The target was the ribonuclease VapC from the Terrabacteria group: MIVLDADVIIAHFDASNVHHERAETLLTREIGEDFGANPLTLAEVLVVPARDNRLETVRTALRELEVQELPFPDDTAVKLAELRAATGLKMPDCCVLLTAEHCAARVASFDDRVIQAAITRNVEALSQ

The starting binder was a nanobody, numbered sequentially along its chain: QWQLVESGGGLVQAGGSLRLSCTASGFTFSDYDMGWYRQTAGNEREWVALILTTGDTHYADSVKGRFTISRDNAKNTVYLQMNSLKPEDTAVYYCTAEDEWSSSPDDIYWGQGTPVTVSS

All structures and effects on binding described here were predicted by computation, and none was measured.

## Variant 1: Glu100 to Asp

Mutating Glu100 to Asp in the binder's CDR3 loop weakened predicted binding. The side chain became shorter but kept its charge. Neither design could be placed reliably on the target, so no contact explained the difference.

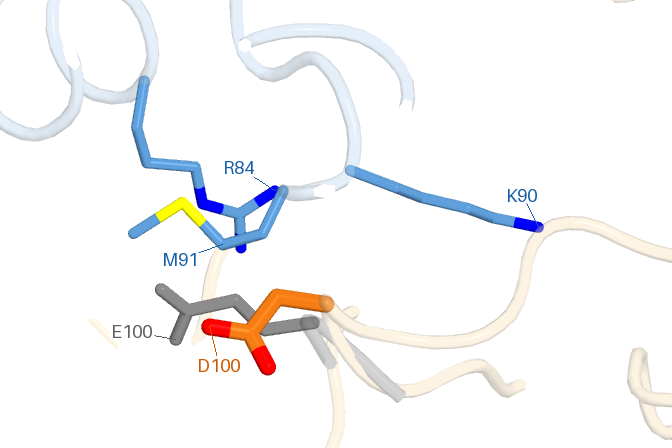
Binder Glu100 (gray) to Asp (orange), with target Arg84, Lys90 and Met91 in blue. Dashes in these pictures mark polar contacts in a single prediction; the description keeps to bonds found in a majority of the models.

## Variant 2: Leu52 to Trp, Glu100 to Ile

Leu52 to Trp in CDR2, combined with Glu100 to Ile, ranked lower than the starting design, which remained the template. The pair added bulk and removed a charge, but the binding geometry was still uncertain and their effects could not be separated.

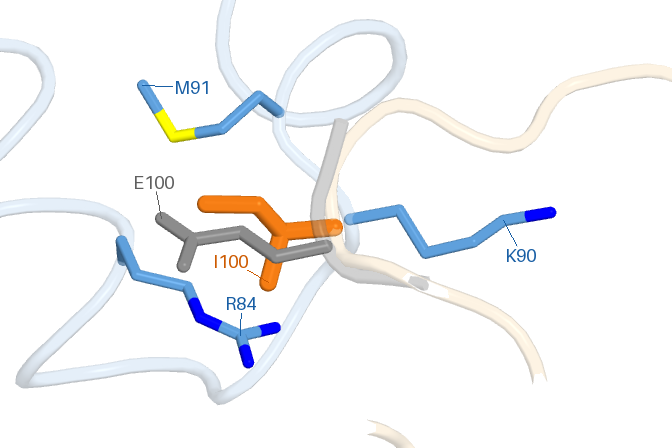
Glu100 to Ile, with target Arg84, Lys90 and Met91.

## Variant 3: Leu52 to Phe, Glu100 to Tyr

With Leu52 to Phe and Glu100 to Tyr, predicted binding was weaker than the template's. Aromatic rings at both positions yielded no dependable model of the complex, leaving the cause open.

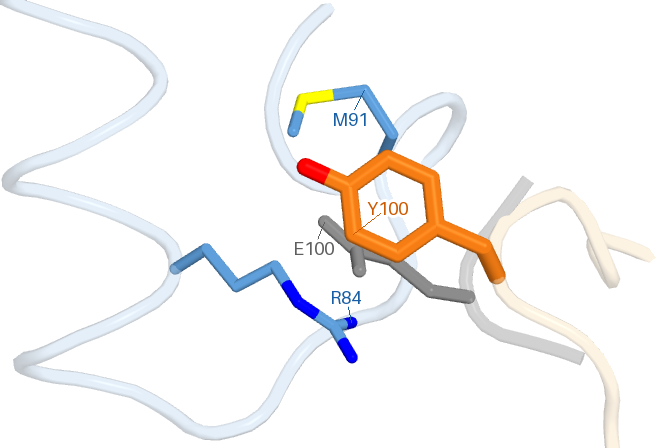
Glu100 to Tyr, with target Arg84 and Met91.

## Variant 4: Asp33 to Arg

Asp33 to Arg, a charge reversal in CDR1, ranked lower. The acid may have been useful, or the long cation unwelcome, but there were no trustworthy contacts to decide between these readings.

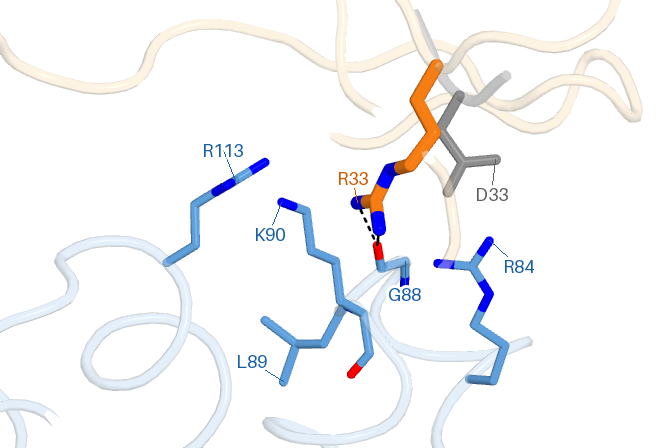
Asp33 to Arg, with target residues including Arg84, Lys90 and Arg113.

## Variant 5: Glu98 to Gln

Changing Glu98 to Gln in CDR3 gave weaker predicted binding. Because the amide nearly matched the acid in shape, the loss hinted that negative charge mattered here, although the interface remained undefined.

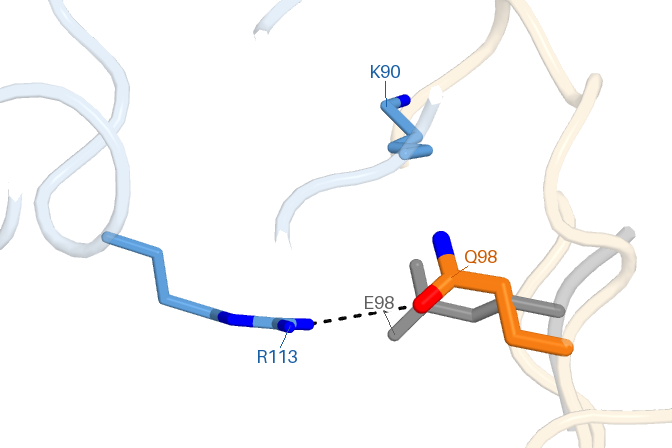
Glu98 to Gln, with target Lys90 and Arg113.

## Variant 6: Asp33 to Gln

Asp33 to Gln ranked lower, and the starting design stayed as the template. Again no clear binding mode emerged, but losses with both a neutral and a positive replacement suggested a preference for aspartate.

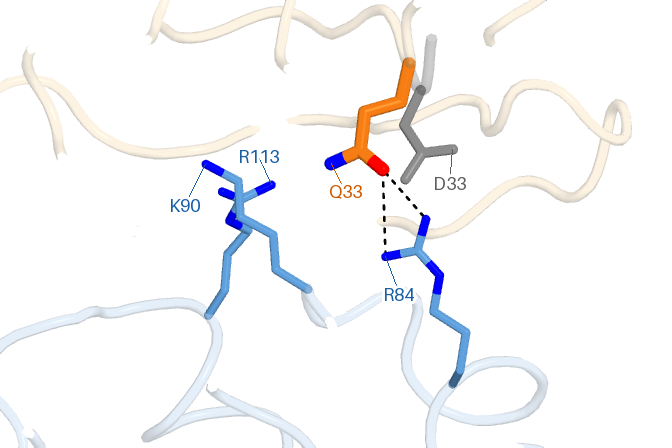
Asp33 to Gln, with target Arg84, Lys90 and Arg113.

## Variant 7: Glu100 to Leu

Glu100 to Leu ranked higher and became the new template. The nanobody now adopted a well-defined position, with Leu100 lying against target Arg84 and Met91 and its backbone hydrogen-bonded to that of Met91. An uncharged side chain probably suited the methionine and the hydrocarbon stem of the arginine better than either acid had.

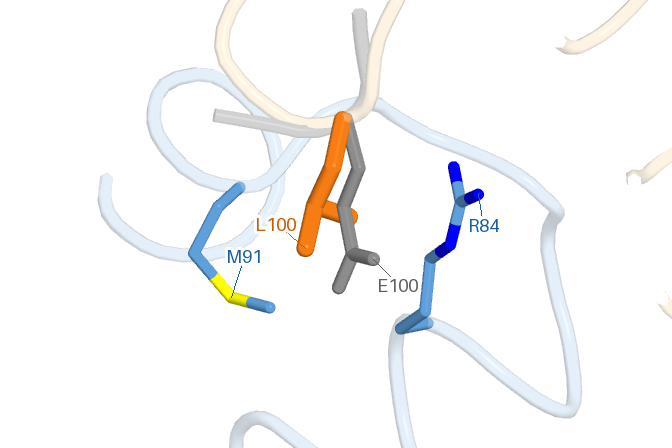
Glu100 to Leu, with target Arg84 and Met91.

## Variant 8: His58 to Arg, Tyr59 to Phe

Predicted binding weakened when CDR2 received His58 to Arg and Tyr59 to Phe. His58 had rested on target Thr87 and Gly88 and hydrogen-bonded to the Thr87 backbone. Arginine added bonds to the backbone of Ala85 and Ala86 but left Gly88, while Phe59 preserved a main-chain bond to target Gln116. Binder Leu50 also lost Gly88, and binder Asp61 lost Gln116, which may have outweighed the new bonds.

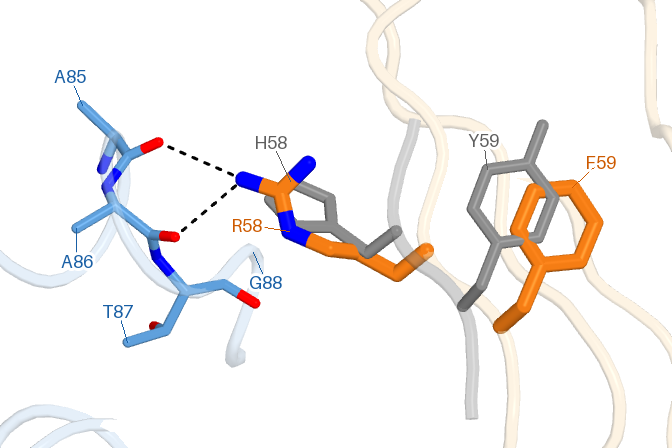
His58 to Arg and Tyr59 to Phe, with target Ala85 through Gly88.

## Variant 9: His58 to Tyr, Leu100 to Phe

The pairing of His58 to Tyr with Leu100 to Phe ranked lower. Tyr58 still lay on target Thr87 and Gly88, though its hydrogen bond moved to the Ala85 backbone, and Phe100 reproduced the contacts of leucine. Elsewhere, binder Tyr37 lost a hydrogen bond to target Arg113, and binder Leu52 left target Gly88. The larger rings may have shifted the nanobody, but neither could be blamed alone.

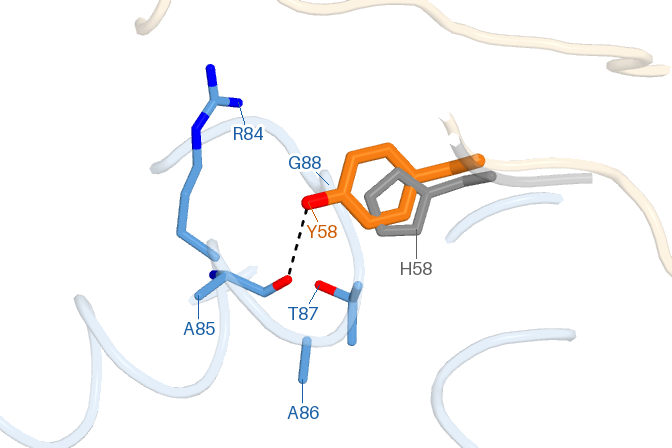
His58 to Tyr, with target Arg84 through Gly88.

## Variant 10: Leu50 to Ser, Ser102 to Trp

Leu50 to Ser together with Ser102 to Trp made predicted binding far weaker. In the template, Leu50 had covered target Gly88 and Ser102 had fitted against target Lys90, whereas the variant had no reliable orientation. Lost nonpolar contact, crowding by the indole ring, or both could have been responsible.

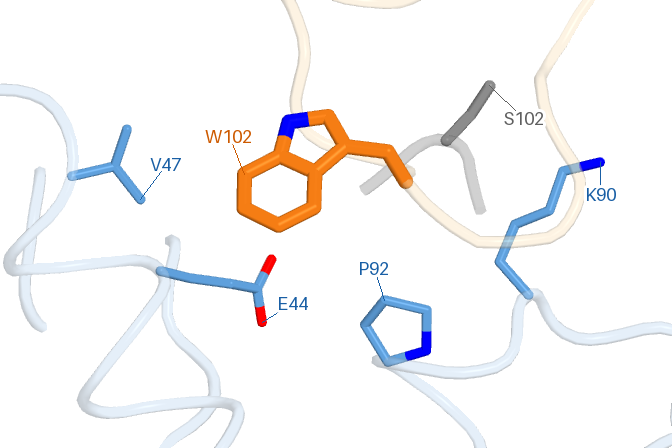
Ser102 to Trp, with target Glu44, Val47, Lys90 and Pro92.

## Variant 11: Asp33 to Ala, His58 to Phe

The variant carrying Asp33 to Ala and His58 to Phe ranked far lower, and its placement became uncertain. Alanine could not form the template's salt bridge from Asp33 to target Arg84, nor phenylalanine the hydrogen bond to the target's Thr87 backbone. Earlier losses at position 33 made the salt bridge the likelier cause, without proving it.

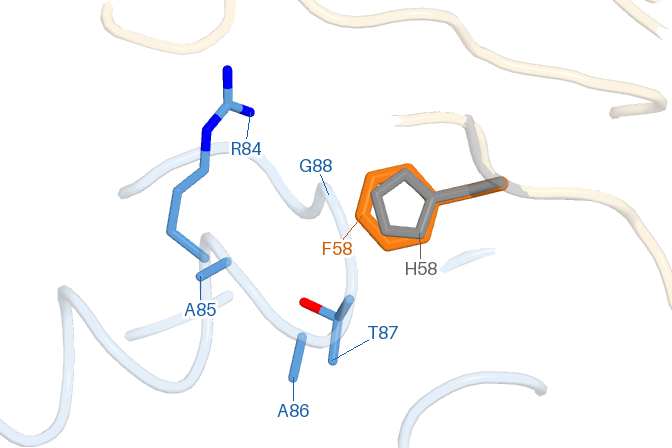
His58 to Phe superimposed on the template complex, with target Arg84 through Gly88.

## Variant 12: Ile108 to Asp

Ile108 to Asp in CDR3 made predicted binding far stronger and joined Leu100 in the template. Isoleucine had only grazed target Lys90, whereas aspartate formed a salt bridge with it, and binder Leu100 now reached the same lysine. The gain probably came from giving an exposed positive charge a complementary partner.

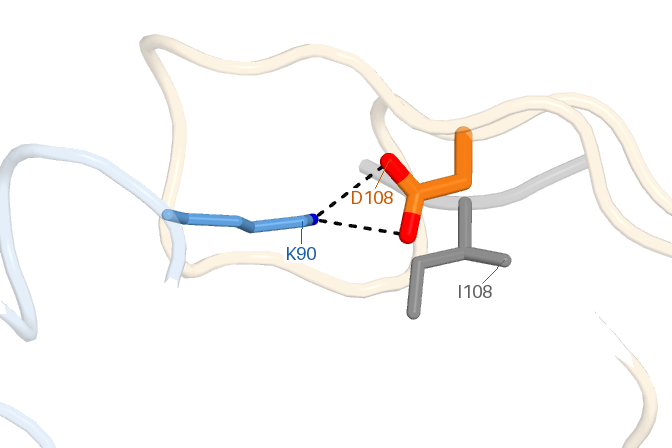
Ile108 to Asp, with target Lys90.

## Variant 13: Asp33 to Glu, Ser104 to Pro

Asp33 to Glu with Ser104 to Pro ranked far lower than the new template, and the complex lost its definition. Asp33 had paired with target Arg84, while Ser104 had merely brushed target Lys90. A longer acid may have spoiled the salt-bridge geometry, or proline may have distorted CDR3 by restricting its backbone.

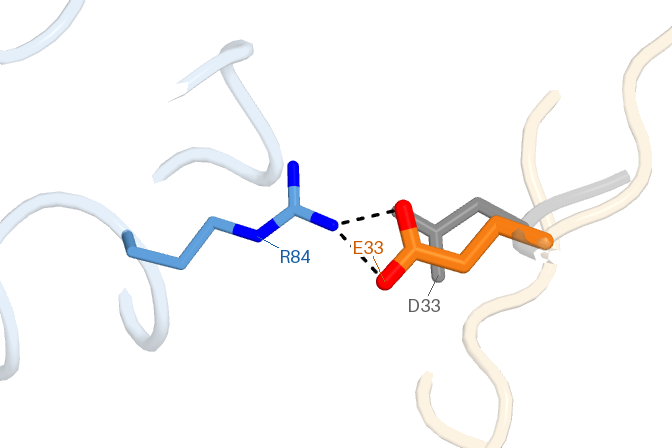
Asp33 to Glu, with target Arg84.

## Variant 14: Leu50 to Ile, Asp99 to Ser

Leu50 to Ile and Asp99 to Ser left predicted binding about the same, and neither was kept. Ile50 exchanged close packing against target Gly88 for glancing contact with Gly88 and Arg113, and position 99 stayed at the fringe of target Lys90. Binder His58 gained a hydrogen bond to the Gly88 backbone while binder Leu100 lost Lys90, so small changes may have cancelled.

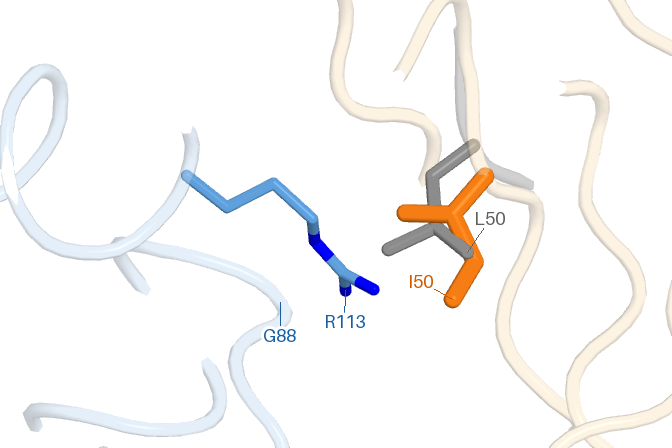
Leu50 to Ile, with target Gly88 and Arg113.

## Variant 15: Leu52 to Tyr, Ser103 to Thr

Much weaker predicted binding followed Leu52 to Tyr and Ser103 to Thr. Tyr52 retained contact with target Arg84 and Gly88 and added hydrogen bonds to their backbones. Thr103 stayed against target Pro92 but lost serine's hydrogen bond to target Glu44. Binder His58 also lost its bond to target Thr87, and binder Leu100 its contact with target Lys90. The new bonds apparently did not repay this wider disturbance.

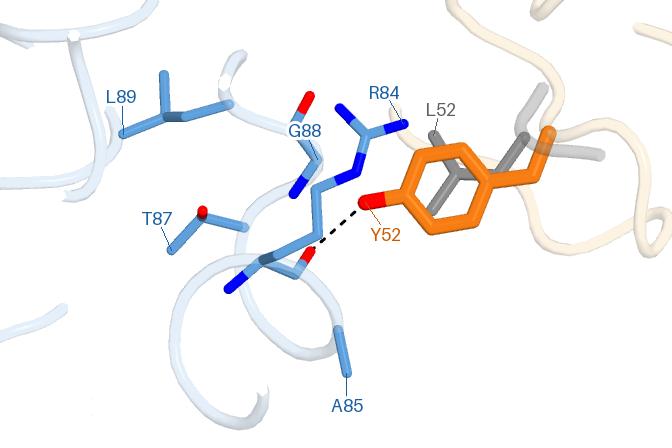
Leu52 to Tyr, with target residues including Arg84, Thr87 and Gly88.

## Variant 16: Ser103 to Asn

On its own, Ser103 to Asn ranked lower. Asparagine still touched target Pro92 but hydrogen-bonded to target Asp93 in place of target Glu44. Both replacements for Ser103 had thus lost the Glu44 bond, suggesting that the smallest hydroxyl side chain fitted this site best.

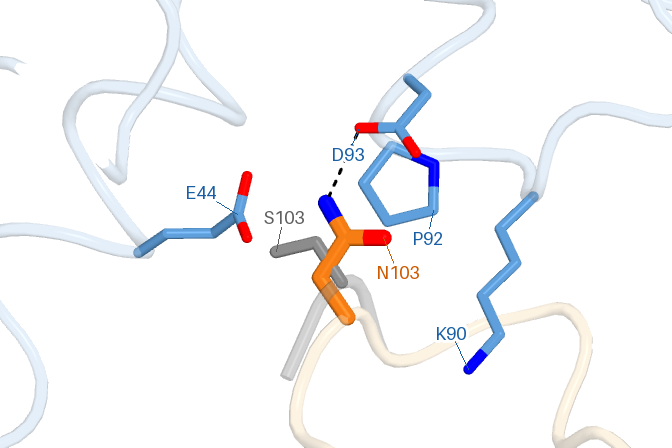
Ser103 to Asn, with target Glu44, Lys90, Pro92 and Asp93.

## Variant 17: His58 to Tyr, Leu100 to Gln

His58 to Tyr with Leu100 to Gln strengthened predicted binding, and both entered the template. Tyr58 extended along target Ala85 through Gly88 and hydrogen-bonded to the backbone of Arg84 and Ala85 instead of Thr87. Gln100 gave up packing against target Lys90 and Met91 but kept the Met91 backbone bond, and it now hydrogen-bonded to Arg84 as well as lying against it. Binder Trp47 gained a main-chain bond to target Asp112, while binder Leu52 left Gly88.

Tyr58 had ranked lower alongside Phe100, so its value may have depended on the partner mutation or on Asp108, which that earlier variant lacked.

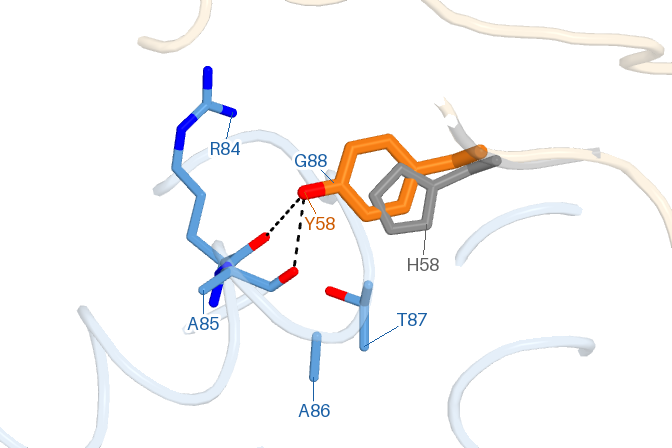
His58 to Tyr, with target Arg84 through Gly88.

## Variant 18: Tyr58 to Phe

Tyr58 to Phe ranked about level with the template and was not carried forward. Without the hydroxyl, the ring lost its hydrogen bonds and its contact with target Ala85 but still covered Ala86 through Gly88. Binder Glu44 and Leu52 gained packing against target His19 and Gly88, respectively, and binder Trp47 lost its bond to target Asp112. Either the hydroxyl contributed little or these adjustments compensated for it.

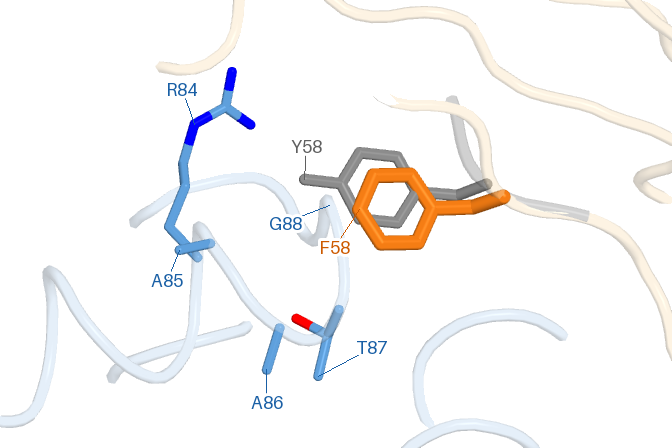
Tyr58 to Phe, with target Arg84 through Gly88.

## What the predictions favored

The best design was variant 17, which carried His58 to Tyr, Glu100 to Gln and Ile108 to Asp and ranked far higher than the start: QWQLVESGGGLVQAGGSLRLSCTASGFTFSDYDMGWYRQTAGNEREWVALILTTGDTYYADSVKGRFTISRDNAKNTVYLQMNSLKPEDTAVYYCTAEDQWSSSPDDDYWGQGTPVTVSS

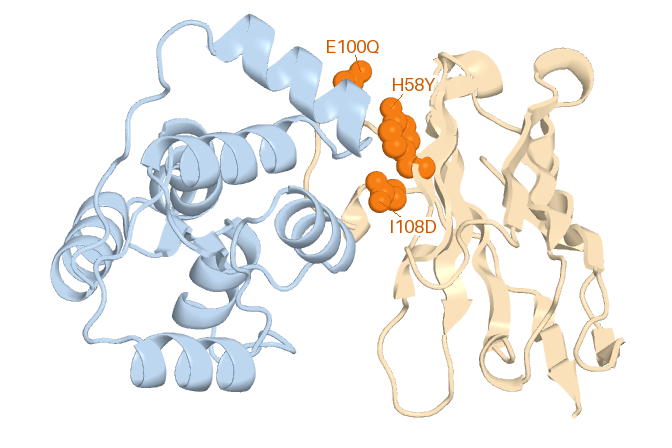
The final complex, with the target pale blue, the binder pale orange and the mutated side chains as orange spheres.

The predictions favored acids facing the target's basic residues. In the confidently modelled final interface, binder Asp33, Glu98 and Asp108 formed salt bridges with target Arg84, Arg113 and Lys90, respectively. Position 100 was the exception: despite lying beside Arg84, it fared best with an uncharged residue of moderate size, leucine or, alongside Tyr58, glutamine, whose backbone bonded to target Met91.

The target's Arg84 to Gly88 stretch favored a flat ring at binder position 58, where tyrosine and phenylalanine were comparable, supported by aliphatic residues at 50 and 52. In CDR3, Trp101 lay against target Met91, and the small Ser102 and Ser103 hydrogen-bonded to target Lys90 and Glu44. Binder Tyr37, Glu44, Trp47, Tyr59 and Asp61 extended the interface to target His19, Arg22, Asp112, Arg113 and Gln116.

The predictions argued against replacing binder Asp33, neutralizing Glu98, keeping an acid at 100 or enlarging Ser103. Aromatic residues at 52, 100 or 102, serine at 50 and proline at 104 were also suspect, although each appeared only in paired mutations. Added hydrogen bonds were no guarantee of stronger predicted binding when established contacts were lost in exchange.